The target is the bacterial endoribonuclease YbeY.

Target sequence: MNFEYEYHKTIIFKKISLFTHSLLNSPASFTPRPELIEVIFRAISEQIDITQTGTVNVAFLSDEEIQELNKTHRGIDKTTDVLSFHYFEDFTGLEDSEIAGEIIMSEAKILSQAEEYENTSEAEFAKLLIHSTLHLLGYDHEDDEEYKEMHTEEQKIEKILLEKMGVRIQ

Starting minibinder: MKVSELLEKIEVLADELEKENPEEGRQAYRMLKAAKKYYEKADDPDAEAKVLAAYVVLQRQKARQEQAQ

The predicted pose of the binder on its target:
Amino acid sequence: MNFEYEYHKTIIFKKISLFTHSLLNSPASFTPRPELIEVIFRAISEQIDITQTGTVNVAFLSDEEIQELNKTHRGIDKTTDVLSFHYFEDFTGLEDSEIAGEIIMSEAKILSQAEEYENTSEAEFAKLLIHSTLHLLGYDHEDDEEYKEMHTEEQKIEKILLEKMGVRIQ
Amino acid sequence: MKVSELLEKIEVLADELEKENPEEGRQAYRMLKAAKKYYEKADDPDAEAKVLAAYVVLQRQKARQEQAQ
Repeated sequence: MNFEYEYHKTIIFKKISLFTHSLLNSPASFTPRPELIEVIFRAISEQIDITQTGTVNVAFLSDEEIQELNKTHRGIDKTTDVLSFHYFEDFTGLEDSEIAGEIIMSEAKILSQAEEYENTSEAEFAKLLIHSTLHLLGYDHEDDEEYKEMHTEEQKIEKILLEKMGVRIQ
Repeated sequence: MKVSELLEKIEVLADELEKENPEEGRQAYRMLKAAKKYYEKADDPDAEAKVLAAYVVLQRQKARQEQAQ
């Protein structure tokens, strides 16, 4: 069995190389620490067998702007806490300078959800980033098995974040 | 708005962002490159939404840049 055959049949480890993140339109009410995003992306790449690489843009928009995007993208004329867009169709690695996708968040939803779940704004941001990054990577929660698998991966990442950054997500 | 018109507007925004902050300009040009590459995959039903997202993000970033002056 040659190396190429095993590469295609076995788990292929292409870590998300240090996601170059661009924090676009940082909200005035809180500023996520750059190292927080790096820890999250590294934890995901080390815990999950993925092949995607490149830069993920993290941007903040108003509820009205997100509602417009959600209508255009999903046909749903409602705002949401997060939207994610990927720019690749296959598992071919991107160069670090190429955009892998965008994660677009609502500042207003982060603040209200932080209060609802008794999280700091930073913890709620981290929760949404973990969730949206897993969605970007192909996780889903349409049925009970998918929900359990995604939830399990989220909990692993959240534990690492608590241990390394002291961020508790509830 | 047509995708081609959105791409033109994105390029104008990228030029404007670069004048005030070269790093923001480089970021915007990378977003423009990605949006053009995705749009060139003809028949993608999501192409408009993805290009619109890039436009809206950069438009807000430009507005914030102006407010900081």

All structures and changes in binding described here are computed predictions, and none was confirmed by measurement.

Round 1 tries A34→L + P45→R. The binder's A34, in helix 2, rests against the target's Y87 and I99, while P45, in helix 3, has no lasting contact. According to the prediction, this variant binds far worse than the starting design. It cannot be placed reliably on the target, so there are no contacts to explain the loss, and the starting design stays.

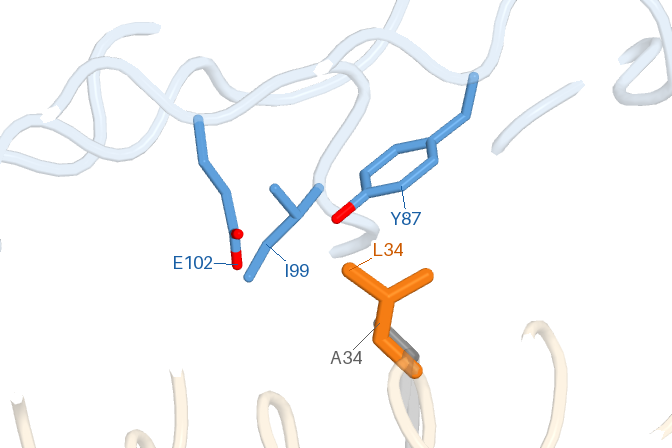
A34→L beside the target's Y87, I99 and E102, with the old side chain in gray, the new one in orange and target residues in blue. The close-ups each come from a single predicted structure, whose polar contacts are dashed; the text follows the consensus of the predictions, so the two can differ.

Round 2 tries R30→Q + A53→M + V56→Y. In helix 2, R30 grazes the target's S97 and I99. In helix 3, A53 lies against the target's L69 and F85, and V56 against L61 and E65. The combination is likely an improvement and becomes the best design so far. Q30 hydrogen-bonds to the target's S97 backbone, M53 extends to its E102 and I104, and Y56 reaches its L69. The larger side chains at 53 and 56 probably fill a mostly hydrophobic surface better, though the credit cannot be divided.

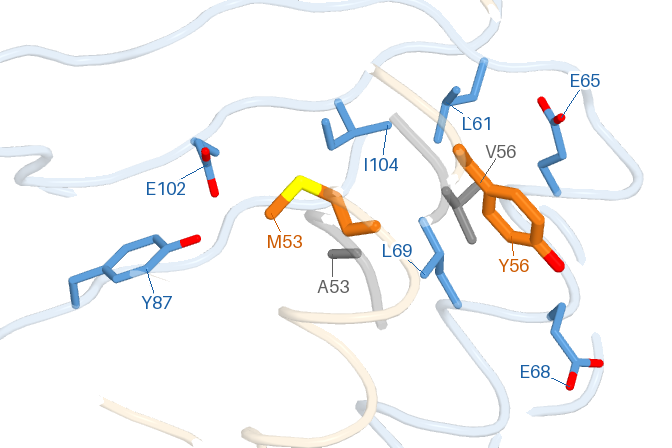
A53→M + V56→Y among the target's L61, E65, L69, E102 and I104.

Round 3 tries A34→L + A54→V + R60→H. A34 now touches only the target's Y87, and A54 has no stable partner. R60, in helix 3, lies on the target's L61 and forms a salt bridge with E65. If we introduce these substitutions, we can expect tighter binding, and they are carried forward. L34 spans the target's Y87 and I99, H60 sits against L61 and hydrogen-bonds to E65, and V54 makes no lasting contact. Added nonpolar contact may help, and the salt bridge appears replaceable.

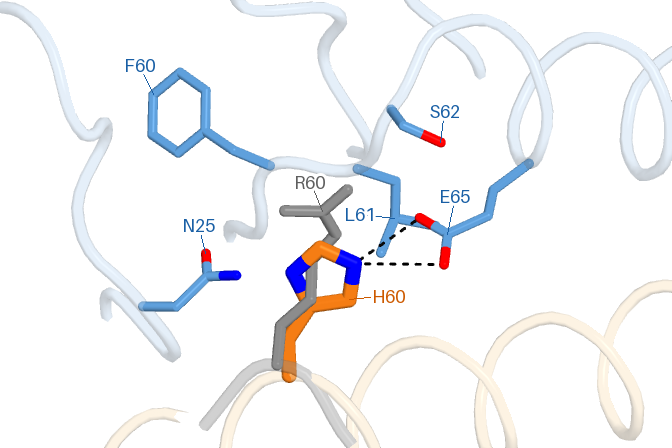
R60→H near the target's L61, S62 and E65.

Round 4 tries P45→R + R64→E, at opposite ends of helix 3, where neither old residue now holds a contact. The variant is predicted to bind better and becomes the best design so far. R45 hydrogen-bonds to the backbone of the target's K71 and T72, while E64 lies against N25 and hydrogen-bonds to the S26 backbone. These bonds plausibly secure both ends of the helix. Both substitutions from round 1 have now been accepted, so their effect seems to depend on the rest of the binder.

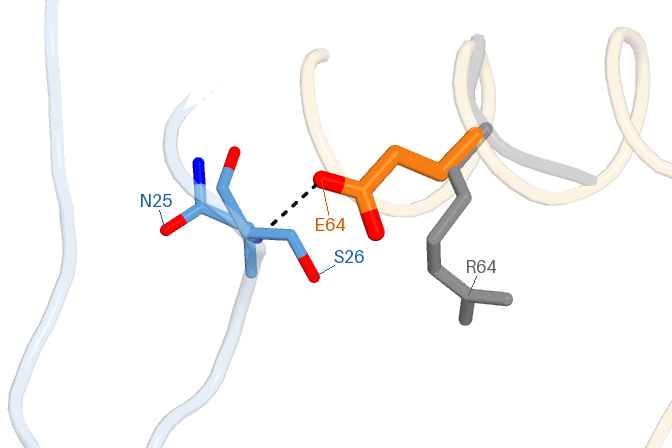
R64→E beside the target's N25 and S26.

Round 5 tries K37→R + K41→R in helix 2 + D44→E in the following loop. None of these residues has a steady partner in the best design so far. The set is likely a setback and is dropped. R37 only brushes the target's F88, and R41 and E64's near namesake in the loop, E44, form no lasting contact. Every charge is preserved, and the contacts do not explain the loss.

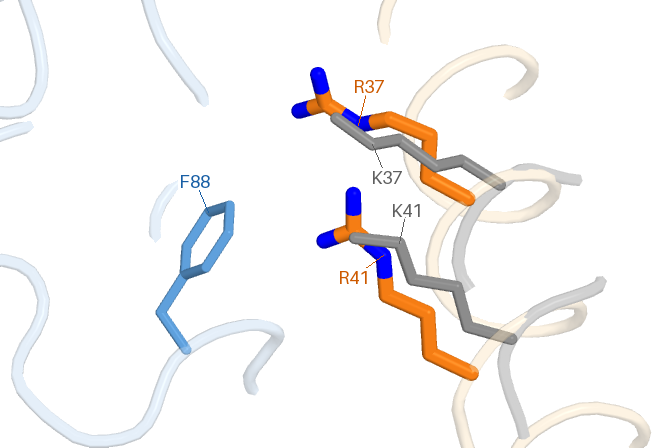
K37→R + K41→R with the target's F88.

Round 6 tries Q30→H + L34→E + E64→G. Q30 bonds to the target's S97 backbone and touches I99, L34 covers Y87 and I99, and E64 holds N25 and S26. With these substitutions the expectation is looser binding, so they are not kept. H30 retains the backbone bond, but E34 barely reaches the target and G64 loses its contacts. A carboxylate probably suits the nonpolar patch poorly, and glycine may also loosen the helix.

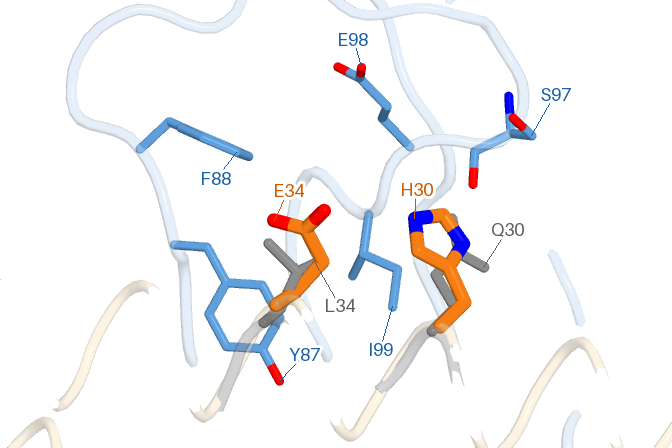
Q30→H + L34→E near the target's Y87, F88, S97, E98 and I99.

Round 7 tries L34→A + Q61→M. L34 sits on the target's Y87 and I99, and Q61, in helix 3, hydrogen-bonds to the backbone of the target's L24. The prediction has this variant binding about as well as the best design so far, which stays. A34 keeps only the Y87 contact, and M61 trades the hydrogen bond for nonpolar contact with L24. Either both changes matter little or they offset each other.

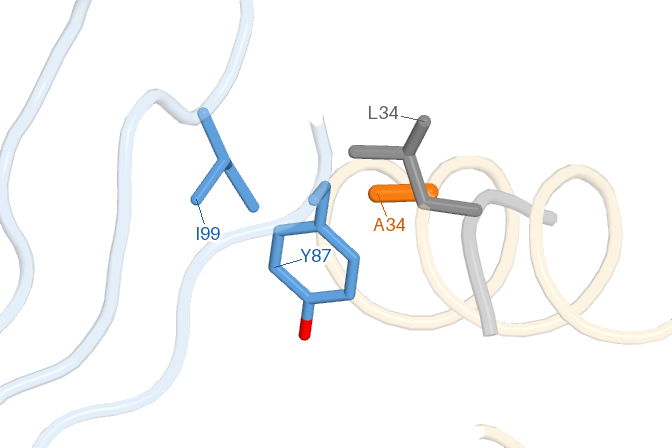
L34→A beside the target's Y87 and I99.

Round 8 tries Q30→R + M31→R + V57→I. Q30 engages the target's S97 and I99. M31, next to it, touches the target's L24 and E102, and V57, in helix 3, touches L24 and A59. The result is likely a wash, and nothing is carried forward. R30 loses the backbone bond and I57 touches only A59, but R31 gains a salt bridge to the target's E102. That charge pair may make up for the lost contacts.

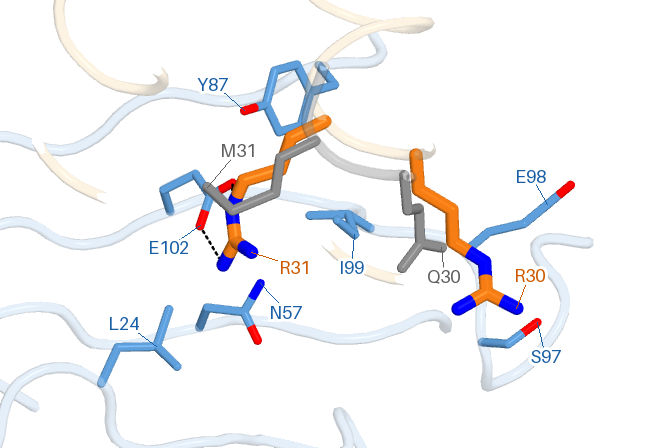
Q30→R + M31→R near the target's L24, S97, I99 and E102.

Round 9 tries D46→R + A49→R + Y56→R, all in helix 3. D46 hydrogen-bonds to the target's H73, A49 lies against T72 and H73, and Y56 covers L61, E65 and L69. If we introduce these arginines, the model points to much looser binding, and they are discarded. No dependable bound arrangement emerges. Long, charged side chains probably fit poorly along this closely packed face, but no single one can be blamed.

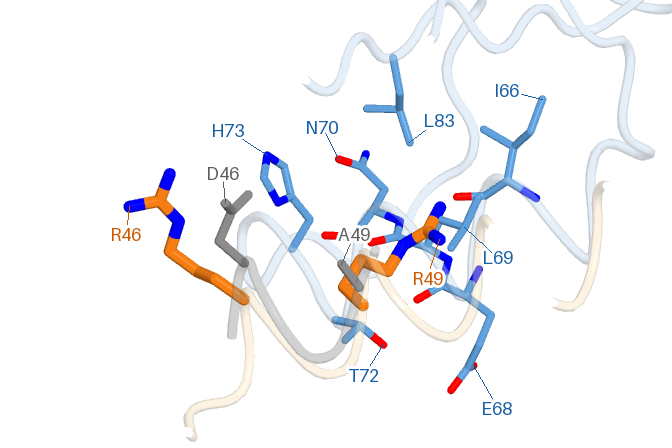
D46→R + A49→R, laid onto the earlier design's pose, near the target's L69, T72 and H73.

Round 10 tries Y38→A + L52→V + E64→K. Y38, in helix 2, rests on the target's Y87. L52, in helix 3, meets the target's E68 and L69, and E64 meets N25 and S26. The variant is predicted to bind worse than the best design so far and is set aside. A38 loses its contact, V52 keeps only L69, and K64 just skims S26. The likely cost is reduced packing together with the missing backbone bond.

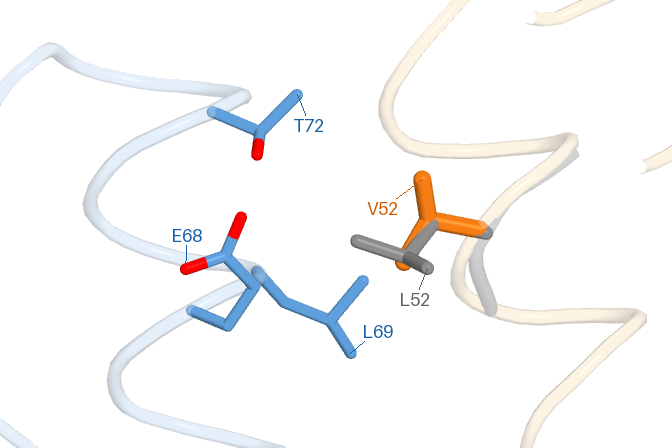
L52→V beside the target's E68, L69 and T72.

Round 11 tries Q30→V + M53→F + V57→I. Q30 bonds to the target's S97 backbone, M53 sits among L69, F85, E102 and I104, and V57 touches L24 and A59. This is likely a setback, and the best design so far stands. V30 touches the target's I99 but cannot make the side-chain hydrogen bond. F53 spreads onto the target's L24, A59 and L61, and I57 adds N25. More contact need not mean a better fit: the rigid ring may crowd a site that flexible methionine can adapt to.

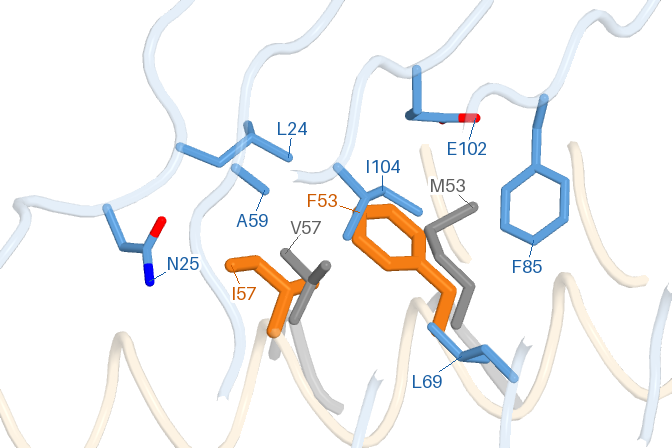
M53→F + V57→I among the target's L24, A59, L69, F85 and I104.

Round 12 tries M31→I + M53→I + E64→Q. M31 touches the target's L24 and E102, M53 occupies the patch around L69, F85 and I104, and E64 holds N25 and S26. Here we can expect much looser binding, and the variant is dropped. I31 and Q64 make no lasting contact, while I53 keeps methionine's partners. The lost contacts are the simplest explanation, although a branched side chain at 53 may also fit less well.

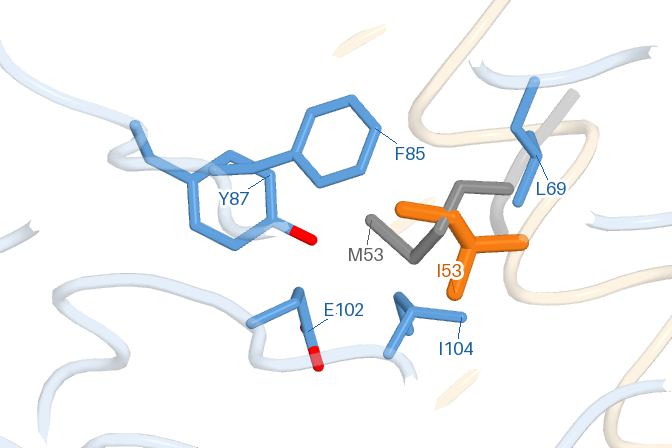
M53→I among the target's L69, F85, E102 and I104.

Round 13 tries A49→M + E64→M. A49 lies against the target's T72 and H73, and E64 bonds to its S26 backbone. According to the prediction, the variant binds far worse, so it is not kept. M49 reaches the target's L69 and F85 as well, M64 hardly touches S26, and the binder's Q30 loses its bond to S97. Extra bulk at 49 may displace the binder, while methionine at 64 cannot replace the polar contact.

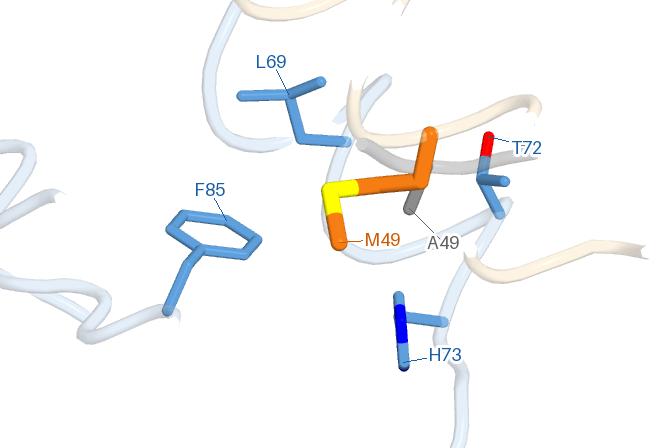
A49→M near the target's L69, T72, H73 and F85.

Round 14 tries A49→S + K50→W. A49 touches the target's T72 and H73, and K50 lies along F85 and Y87 and hydrogen-bonds to the H86 backbone. The pair is likely a setback and is left behind. S49 bonds to the target's H73, but the binder's D46 loses its hold on that residue. W50 touches the target's F85, H86 and Y87 without the backbone bond. Lysine may suit this spot because it offers both a nonpolar stem and a bonding tip.

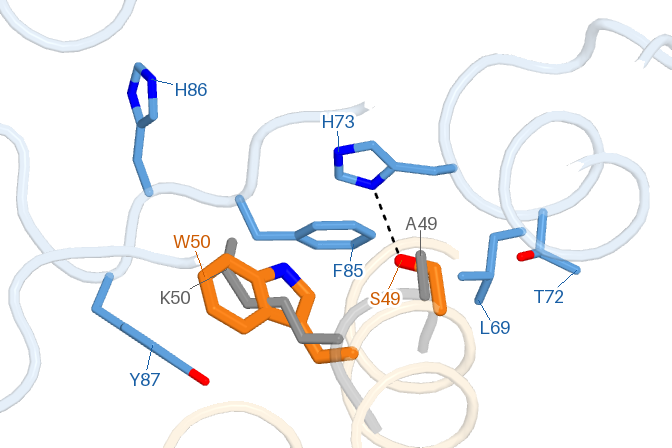
A49→S + K50→W near the target's T72, H73, F85, H86 and Y87.

Round 15 tries E24→A + A49→P. The binder's E24, in helix 2, has no stable partner, and A49 rests on the target's T72 and H73. If we introduce these, the predicted result is looser binding, and neither is kept. A24 makes no lasting contact and P49 keeps alanine's partners, but the binder's D46 again lets go of the target's H73. Proline may distort the first turns of helix 3.

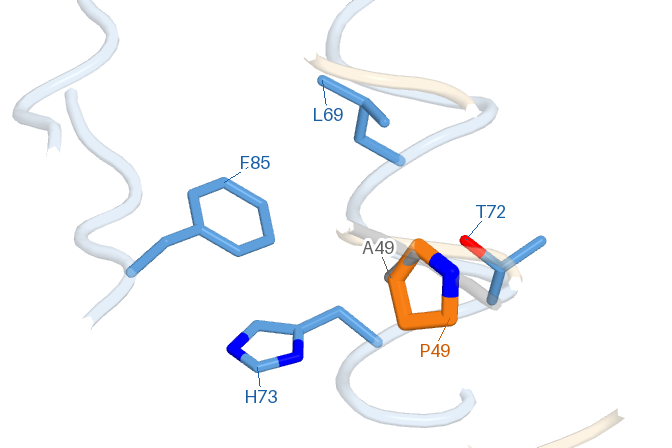
A49→P near the target's L69, T72, H73 and F85.

Round 16 tries R45→F + A49→W + E64→T. R45 bonds to the backbone of the target's K71 and T72, A49 touches T72 and H73, and E64 holds N25 and S26. The variant is predicted to bind far worse and is discarded. T64 preserves glutamate's contacts, but F45 merely rests on T72. W49 extends to the target's L69 and F85, and the binder's K50 slips off Y87. Lost backbone bonds at 45 and crowding at 49 are the likely causes.

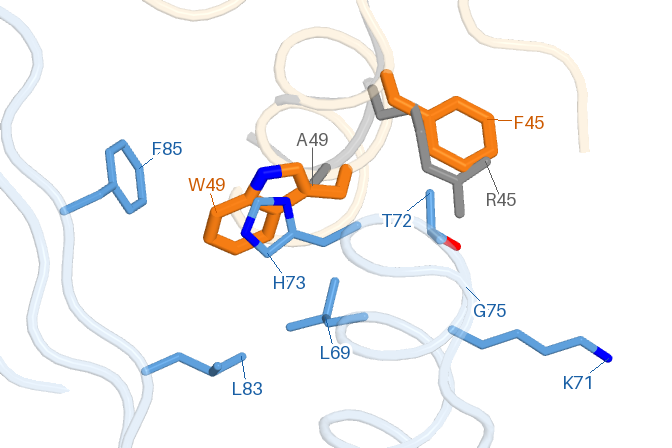
R45→F + A49→W near the target's L69, K71, T72, H73 and F85.

The best design overall comes from round 4 and is predicted to bind far better than the start. It carries R30→Q + A34→L + P45→R + A53→M + A54→V + V56→Y + R60→H + R64→E.

Final sequence: MKVSELLEKIEVLADELEKENPEEGRQAYQMLKLAKKYYEKADDRDAEAKVLMVYYVLQHQKAEQEQAQ

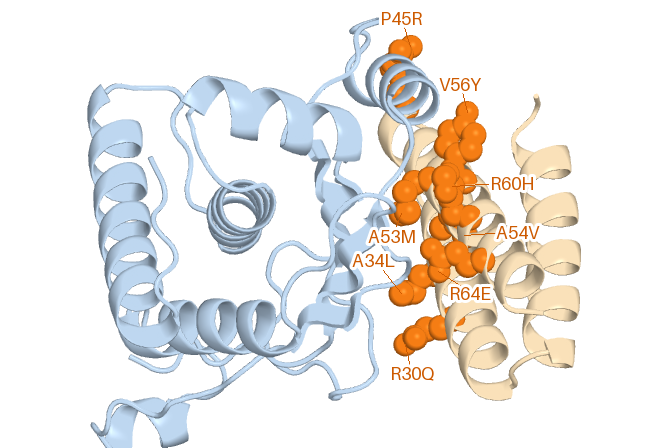
The final complex, with the target in pale blue, the binder in pale orange and side chains that differ from the start as orange spheres.

The predictions favor a binder whose helix 3 carries most of the interface, though substitutions were always tested in groups, so each preference is an inference. The center suits nonpolar side chains of the right shape: L52, flexible M53, aromatic Y56 and V57, over the target's A59, L61, L69, F85 and I104. Position 49, against the target's T72 and H73, favors alanine, as every variant that replaced it fared worse.

Around that center, the predictions favor hydrogen-bonding side chains: R45 to the target's K71 and T72 backbone, D46 to H73, K50 to the H86 backbone, H60 to E65 and E64 to the S26 backbone. Helix 2 adds support through Q30 at the target's S97, a long side chain at 31 near E102, and nonpolar contact from 34 and 38 on Y87. Positions 34 and 61 appear to allow some variation. The changes to avoid are bulk or proline at 49, a ring or branch at 53, an acid at 34, clustered arginines on the packed face, and trading hydrogen bonds for extra nonpolar contact at 45, 50 or 64.